User: The target is a bacterial YCII-related domain-containing protein.

Target sequence: MKYLALIYSAPDAGPQPDSPEFGPYMAVWQSITDTYTNDGVMVAGEALQPVETATSIRIRNGKTELTDGPFAETKEHLGGFYMFECDTLDDAIRYAKMIPTTEHGTVEVRPIMTFE

Starting nanobody, numbered sequentially along the chain: QVQLVESGGGLVQAGDSLRLSCAASGRLSSNDLIGWFRQALGKEREFVAVIFLSSGSTYYTDSVKGRFTISRDNAKNTVYLQMNSLKPEDTAVYYCARIVGNSSDGPFFFAPRFYWGQGTQVTVSS

A model of the two together, with the target as the first chain:
Amino acid sequence: MKYLALIYSAPDAGPQPDSPEFGPYMAVWQSITDTYTNDGVMVAGEALQPVETATSIRIRNGKTELTDGPFAETKEHLGGFYMFECDTLDDAIRYAKMIPTTEHGTVEVRPIMTFE
Amino acid sequence: QVQLVESGGGLVQAGDSLRLSCAASGRLSSNDLIGWFRQALGKEREFVAVIFLSSGSTYYTDSVKGRFTISRDNAKNTVYLQMNSLKPEDTAVYYCARIVGNSSDGPFFFAPRFYWGQGTQVTVSS
Repeated sequence: MKYLALIYSAPDAGPQPDSPEFGPYMAVWQSITDTYTNDGVMVAGEALQPVETATSIRIRNGKTELTDGPFAETKEHLGGFYMFECDTLDDAIRYAKMIPTTEHGTVEVRPIMTFE
Repeated sequence: QVQLVESGGGLVQAGDSLRLSCAASGRLSSNDLIGWFRQALGKEREFVAVIFLSSGSTYYTDSVKGRFTISRDNAKNTVYLQMNSLKPEDTAVYYCARIVGNSSDGPFFFAPRFYWGQGTQVTVSS
């Protein structure tokens, strides 16, 4: 079954590049990427560009409205995702808990709808 | 698809210098990071150094800070790792990686993707 792990964080949350925590932070990200690949659970994963590059689109009364930036005005912004393929939600949550962003942001895990 | 090829490894004595090269075979995004990682025999791969292609900002693991310098030559589409004052504990296979993720000089907030070269051996004898 496929699960989407949506990664949210505030813009400056997490280890800063000039801090002693940055090296270990990079190492954790590298380590989980290896784990996901070796376990064969990662179907896809991408980082998004900063929220300033977003364009929001809506149609109201037949009129197209385009707005620069994300549609939601929130403190935590969607920054990327993984798509896991694993047997259970508990497995998906186990892999999602490894993501460093859980320490300073939020990871939302949602089953992807399937049709037989 | 961008491919990375490392070169410049070899056998040297403690205290010597080496320069590793990481040549990219295709267009790199200014949002990419290029990093050097190393793996000693029987150990996990570890972070060594990274350069942000957007700003040229560089970061190093503590054990190499002051001895190693990462740099780039945009004309040659190549990233270098200058390794000075080499120690036997620097012995490893060195991997270049393209890291696709956060485009700023900030930390990785999101799902970075790592694209690895094939590695080059560095052996430092006492």

All structures and binding outcomes here come from computation, not experiment.

Binder Y59 in CDR2 rests against target P17 and F22. Would Y59M give me a better binder?

Advisor: No, a worse one is predicted, so the starting design stays the running best. The variant has no reliable pose to inspect, but flexible methionine may be a poor replacement for a flat ring here.

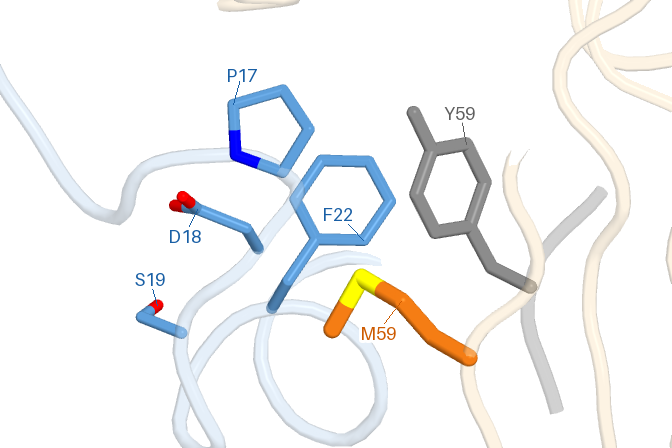
Y59M near target P17 and F22, with the old side chain gray, the new one orange and target residues blue. In every panel, a dashed line is a polar contact in that particular model; some don't hold up in repeat predictions, and the text doesn't count them.

User: Binder F52, also in CDR2, contacts target F22. Is binding lower or higher after F52L/Y59W?

Advisor: Higher in the prediction, making this the running best. L52 only grazes target P17, while W59 covers P17, F22 and G23. Binder F47 loses target G23, and binder P107 loses Q16. The broader tryptophan ring may help, though neither substitution is isolated.

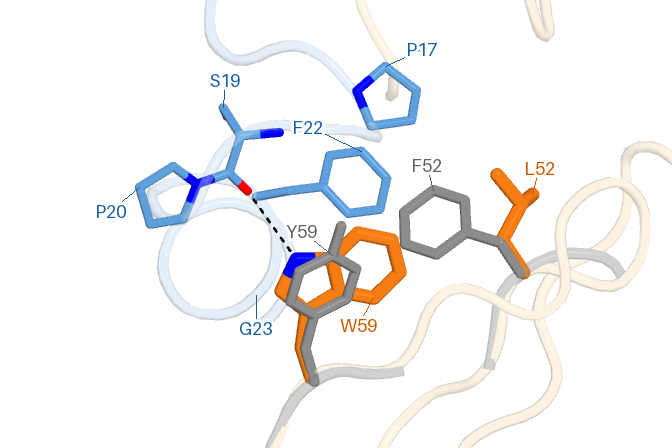
F52L/Y59W near target P17, F22 and G23, with the old binder laid onto the new pose.

User: Binder F108 in CDR3 just brushes target P15 and Y25. Determine whether binding rises after F108P.

Advisor: No, predicted binding falls sharply, and no trustworthy pose emerges. A second proline directly after binder P107 may restrict the loop too much.

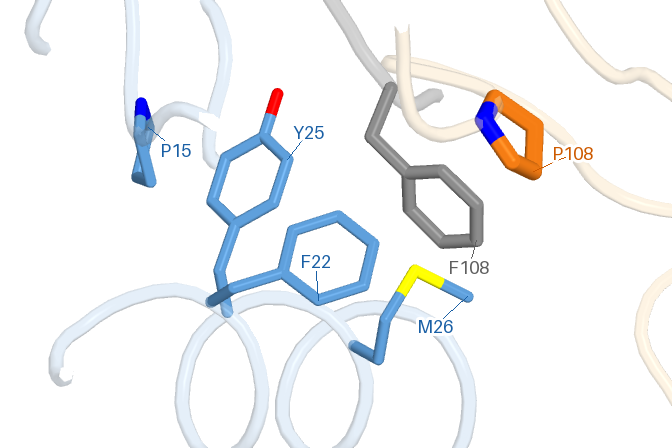
F108P near target P15 and Y25.

User: Binder P112 in CDR3 lies against target W29. Is P112F favourable?

Advisor: It is predicted to be neutral, so it is not kept. F112 reaches target F22, Y25, M26 and W29, but binder F109 loses the last three. One ring apparently just displaces another on this hydrophobic helix face.

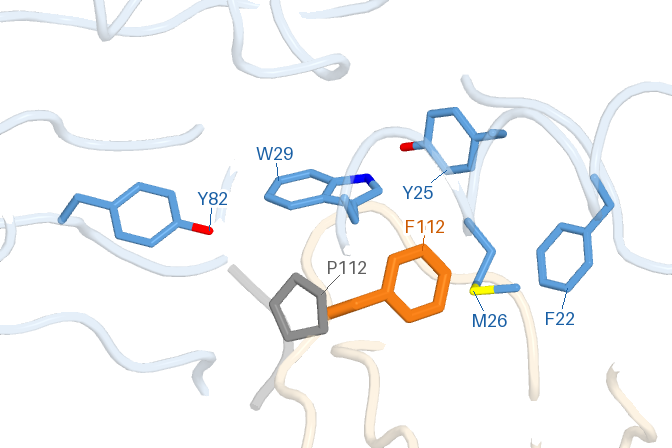
P112F near target F22, Y25, M26 and W29.

User: In CDR3, P107 has no stable contact, F110 meets target S9 and G79, A111 meets Y82, and P112 meets W29. Would P107G/F110H/A111F/P112F give me a better binder?

Advisor: Yes, a better one is predicted, and it becomes the running best. G107 skims target P17. H110 contacts S9 and P11 and hydrogen-bonds to the P11 backbone. F111 nestles among target I7, W29, E46, A47, G80 and Y82, while F112 displaces binder F109 as before.

Filling space that alanine leaves empty is a plausible benefit. Since P112F alone is neutral, the gain probably needs at least one of the other substitutions, but none can be singled out.

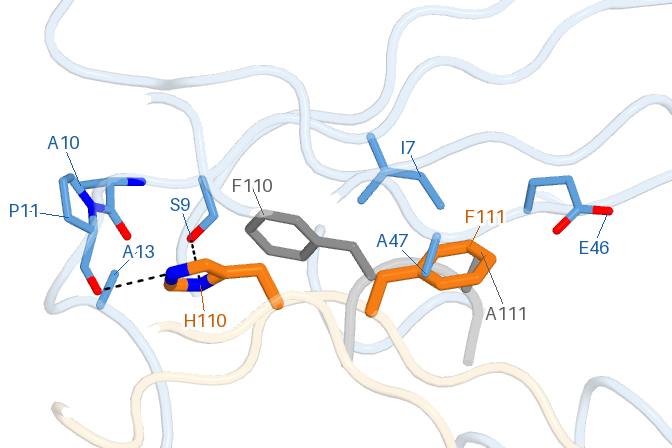
F110H and A111F near target I7, S9, P11, E46 and A47.

User: In CDR3, S103 grazes target P50, and S104 grazes P50 and E52. Is binding lower or higher after S103F/S104F?

Advisor: Neither; the prediction is essentially the same. F103 reaches target F22 and F104 leans on P50. These may be peripheral contacts that bury little of either ring.

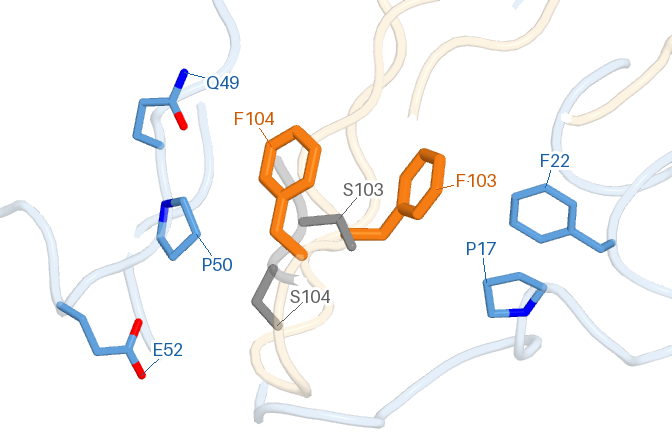
S103F/S104F near target F22, P50 and E52.

User: Binder S103 still grazes target P50, and F109 now sits against P17 and F22. Determine whether binding rises after S103E/F109Y.

Advisor: No, it stays flat in the model. E103 finds no lasting partner. Y109 keeps both contacts, with a backbone hydrogen bond to target Y25. The ring probably does the same job with or without a hydroxyl.

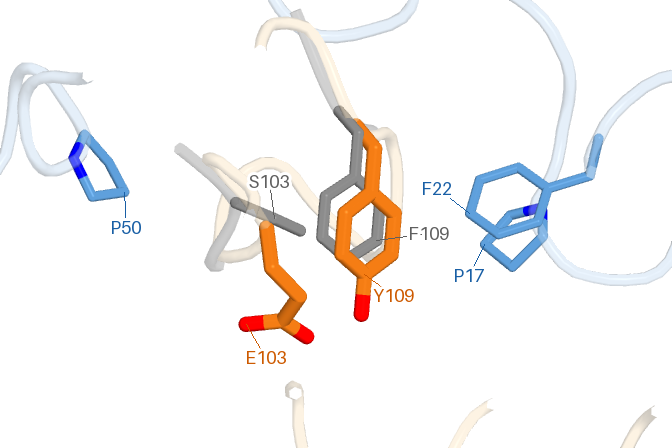
S103E/F109Y near target P17, F22 and P50.

User: In CDR3, N102 hydrogen-bonds to the target G79 backbone, and G107 skims P17. Is N102R/G107A favourable?

Advisor: Neutral, by prediction. R102 holds no consistent contact, and A107 lightly touches target Q16 and P17. The lost hydrogen bond may matter little, or the alanine may offset it.

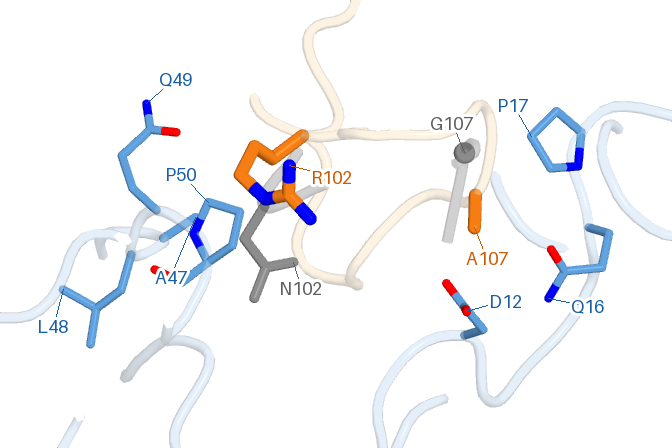
N102R/G107A near target Q16, P17 and L48.

User: In the running best, binder F108 lies against target P11, D12 and Q16. Would F108P give me a better binder here?

Advisor: Yes, a better one is predicted, and it is the new running best. P108 lines the target loop from D12 through Q16, and binder H110 gains a hydrogen bond to the A13 backbone. The same substitution fares badly in the earlier CDR3. With glycine now preceding it, proline may be able to set a turn that matches the target loop.

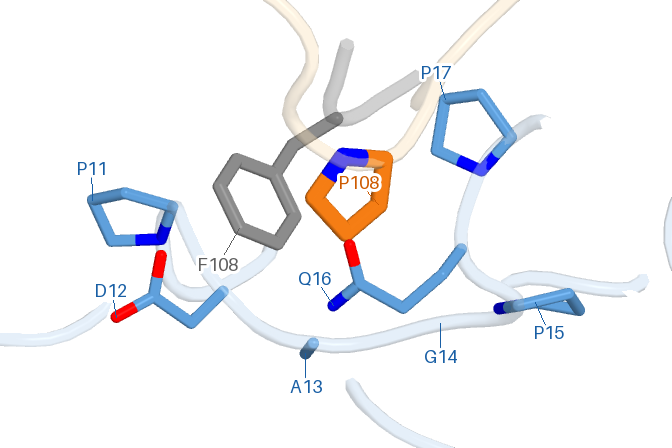
F108P beside the target loop from P11 to P17.

User: Binder L52 grazes target P17 and D18, and S104 rests on P50. Is binding lower or higher after L52Y/S104R?

Advisor: Neither; modelled binding is about equal. Y52 settles against target P17, while R104 contacts P50 and forms a salt bridge with E52. An exposed charge pair may barely repay the cost of shedding water.

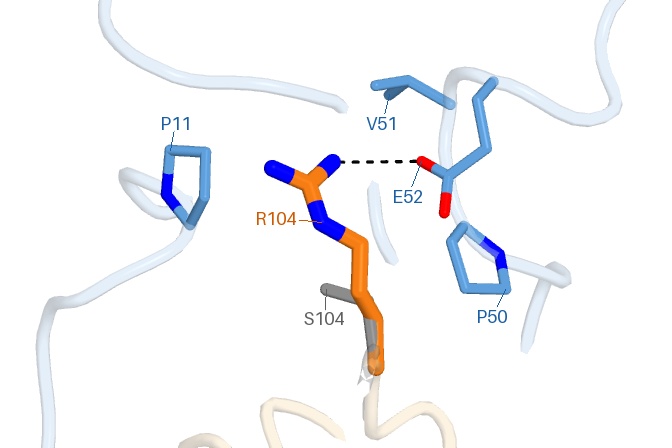
S104R near target P50 and E52.

User: Binder W59 covers target D18, F22 and G23 and hydrogen-bonds to the S19 backbone. P108 lines D12 through Q16. H110 contacts S9 and P11 and bonds to the A10, P11 and A13 backbones. F111 sits among I7, W29, E46, A47 and G80 through Y82. Determine whether binding rises after W59Y/P108F/H110F/F111S.

Advisor: No, it is predicted to fall steeply. Y59 contacts target P17, D18 and F22, bonding to the P17 and D18 backbones. F108 touches only P11 and D12. F110 meets S9 and G79 and makes a backbone bond to T101, but its ring cannot replace histidine's hydrogen bonds. S111 keeps W29 and bonds to the G79 backbone. Binder R45 also loses its backbone bond to target Q30.

Emptying the pocket and loosening the hold on the target loop probably both hurt, though their shares are unknown.

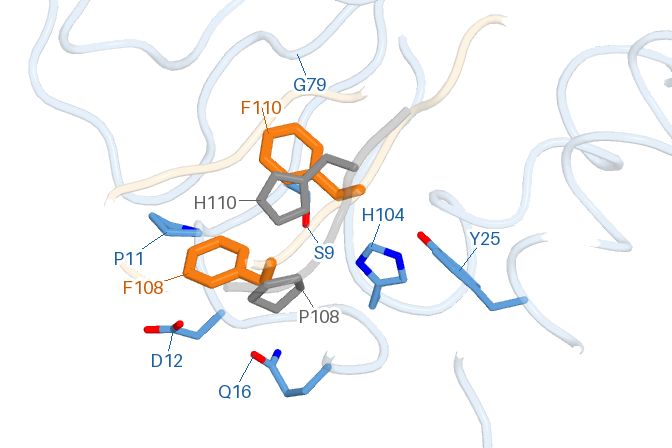
P108F and H110F near target S9, P11, D12 and G79.

User: Binder F109 contacts target P17 and F22, with a backbone bond to Y25, and F111 fills its pocket. Is F109H/F111H favourable?

Advisor: No, it is predicted to be unfavourable. H109 loses target P17, and H111 retains only W29, A47 and Y82. The hydrogen bonds from binder R45 to target Q30 and binder H110 to target P11 also disappear. Smaller, more polar rings probably suit these largely nonpolar surfaces less well.

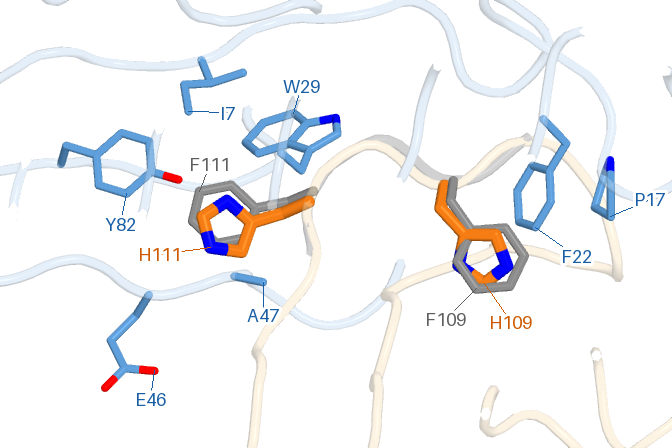
F109H/F111H near target I7, P17, F22, W29 and Y82.

User: Binder P108 runs along target D12 through Q16. Would P108L give me a better binder?

Advisor: No, the model expects a worse one. L108 touches target D12, A13, Q16 and P17 but loses G14 and P15. New contacts from binder N102 to target G79 and binder H110 to target S9 do not compensate. As proline also outperforms phenylalanine in this CDR3, backbone shape likely matters more than hydrophobic bulk.

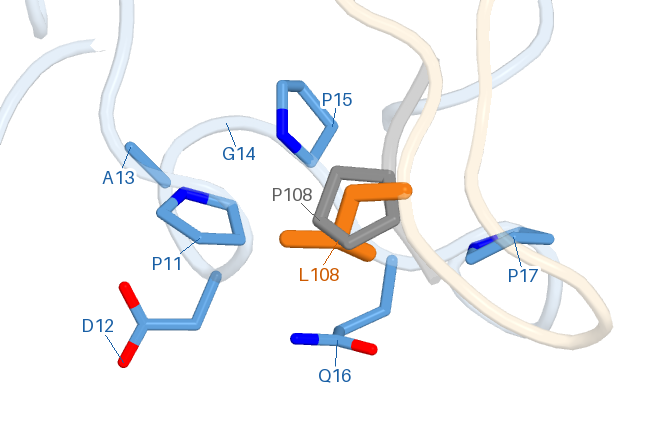
P108L beside the target loop from P11 to P17.

User: Binder N102 now hydrogen-bonds to the target L48 and G79 backbones, and G107 brushes Q16 and P17. Is binding lower or higher after N102M/G107Y?

Advisor: Much lower, by prediction. M102 moves to target P17 and F22, and Y107 meets D12 and Q16. Binder F109, H110 and F111 pick up contacts, but binder P108 loses target D12, and framework F37 and F47 both lose target M26. The larger side chains may force the loop into another arrangement and unseat the framework.

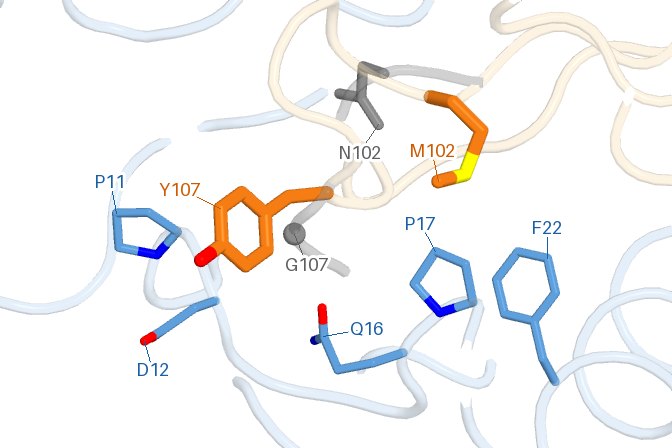
N102M/G107Y near target D12, Q16, P17 and F22, with the old binder laid onto the new pose.

User: In CDR3, F112 covers target F22, Y25, M26 and W29, and F114 covers M26, W29 and Q30. Determine whether binding rises after F112L/F114M.

Advisor: No, computed binding drops a long way. L112 loses target F22, and M114 keeps only Q30. Despite new contacts from binder N102 and H110, binder F37 loses target M26, and W59 and N102 lose their bonds to target S19 and L48. The two rings probably cover the helix together in a way aliphatic chains cannot.

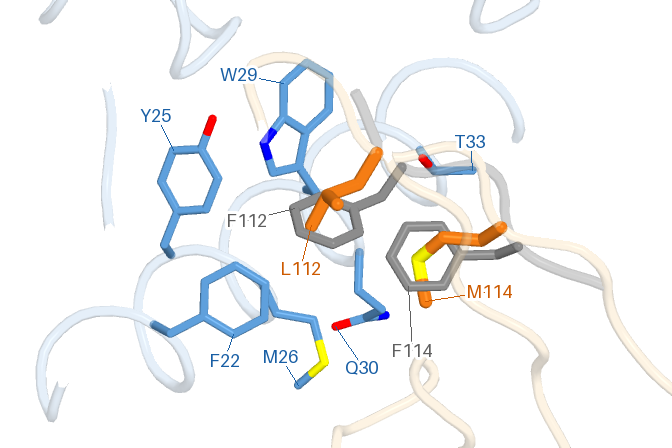
F112L/F114M near target F22, M26, W29 and Q30.

User: Binder L52 lightly touches target P17 and D18. Is L52Y favourable on its own?

Advisor: The prediction is neutral. Y52 sits more firmly on target P17, but this seems to be a tolerant edge position. That suggests S104R is also near neutral in the earlier pairing.

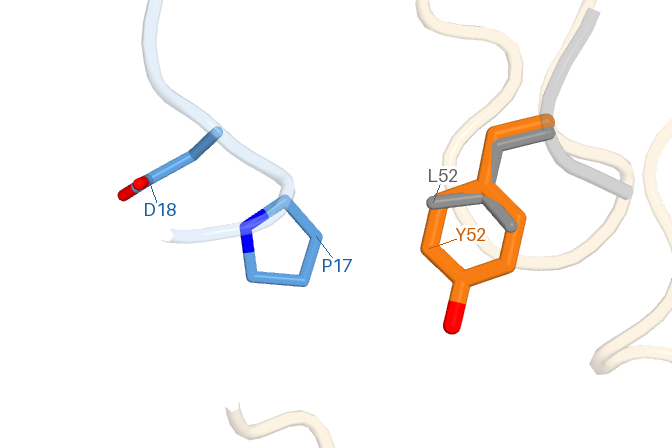
L52Y near target P17 and D18.

User: Binder P108 lines target D12 through Q16, and F111 occupies the pocket by I7, W29 and Y82. Would P108F/F111I give me a better binder?

Advisor: No, a worse one is expected. F108 shifts to target P17 and F22, which binder F109 gives up while gaining target G79. I111 contacts target I7, W29, A47, G79 and G80 but misses E46, F81 and Y82. Binder R45 loses its bond to target Q30. Isoleucine may underfill the pocket, although removing the proline could explain the decline by itself.

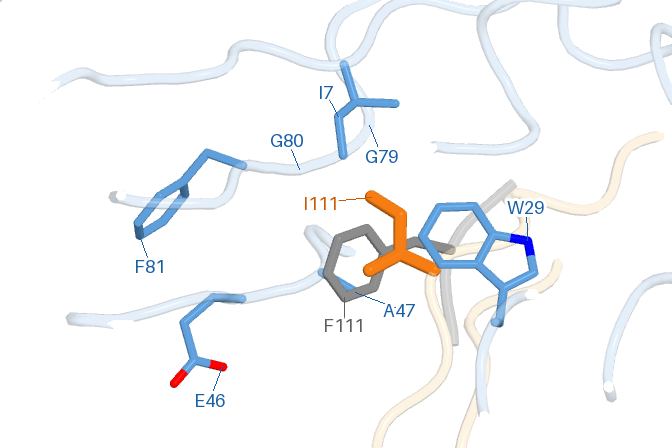
F111I near target I7, W29, E46, A47 and F81.

User: Binder S55 in CDR2 hydrogen-bonds to target D18. Is binding lower or higher after S55T?

Advisor: Neither; it is predicted to be essentially unchanged. T55 makes no persistent contact, so that hydrogen bond appears dispensable, perhaps because binder S57 also bonds to target D18.

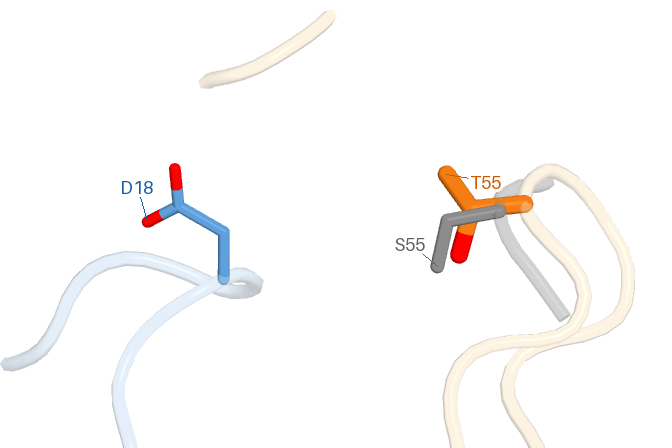
S55T near target D18.

User: Which design is best overall, and what does this target want?

Advisor: The best carries F52L/Y59W/P107G/F108P/F110H/A111F/P112F. It is predicted to bind far better than the start, with a confidently modelled interface.

Final sequence: QVQLVESGGGLVQAGDSLRLSCAASGRLSSNDLIGWFRQALGKEREFVAVILLSSGSTWYTDSVKGRFTISRDNAKNTVYLQMNSLKPEDTAVYYCARIVGNSSDGGPFHFFRFYWGQGTQVTVSS

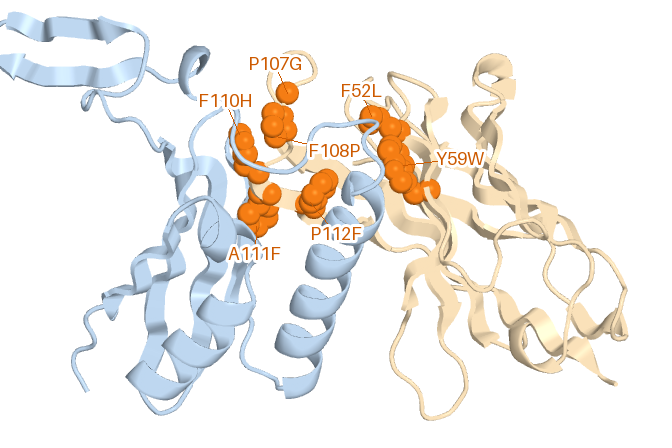
The whole final complex, with the target pale blue, the binder pale orange and side chains that differ from the start as orange spheres.

The predictions favor aromatic cover for the target helix from F22 to Q30, supplied by binder W59, F109, F112 and F114 and backed by framework F37, F47 and W116. They favor phenylalanine at binder 111, in the pocket by target I7, W29 and Y82. The target loop from A10 to Q16 suits proline at binder 108, preceded by a small residue, and histidine at 110 for hydrogen bonds to its backbone. Several of these preferences rest on combined substitutions. Binder R45 and R113 add salt bridges to target D34 and E46, whose value is untested.

The substitutions tried at binder 52, 55, 103 and 104 make little predicted difference. The predictions argue against trading the central rings for smaller, polar or flexible side chains, introducing methionine at 102 together with tyrosine at 107, and placing proline at 108 without regard to its neighbours.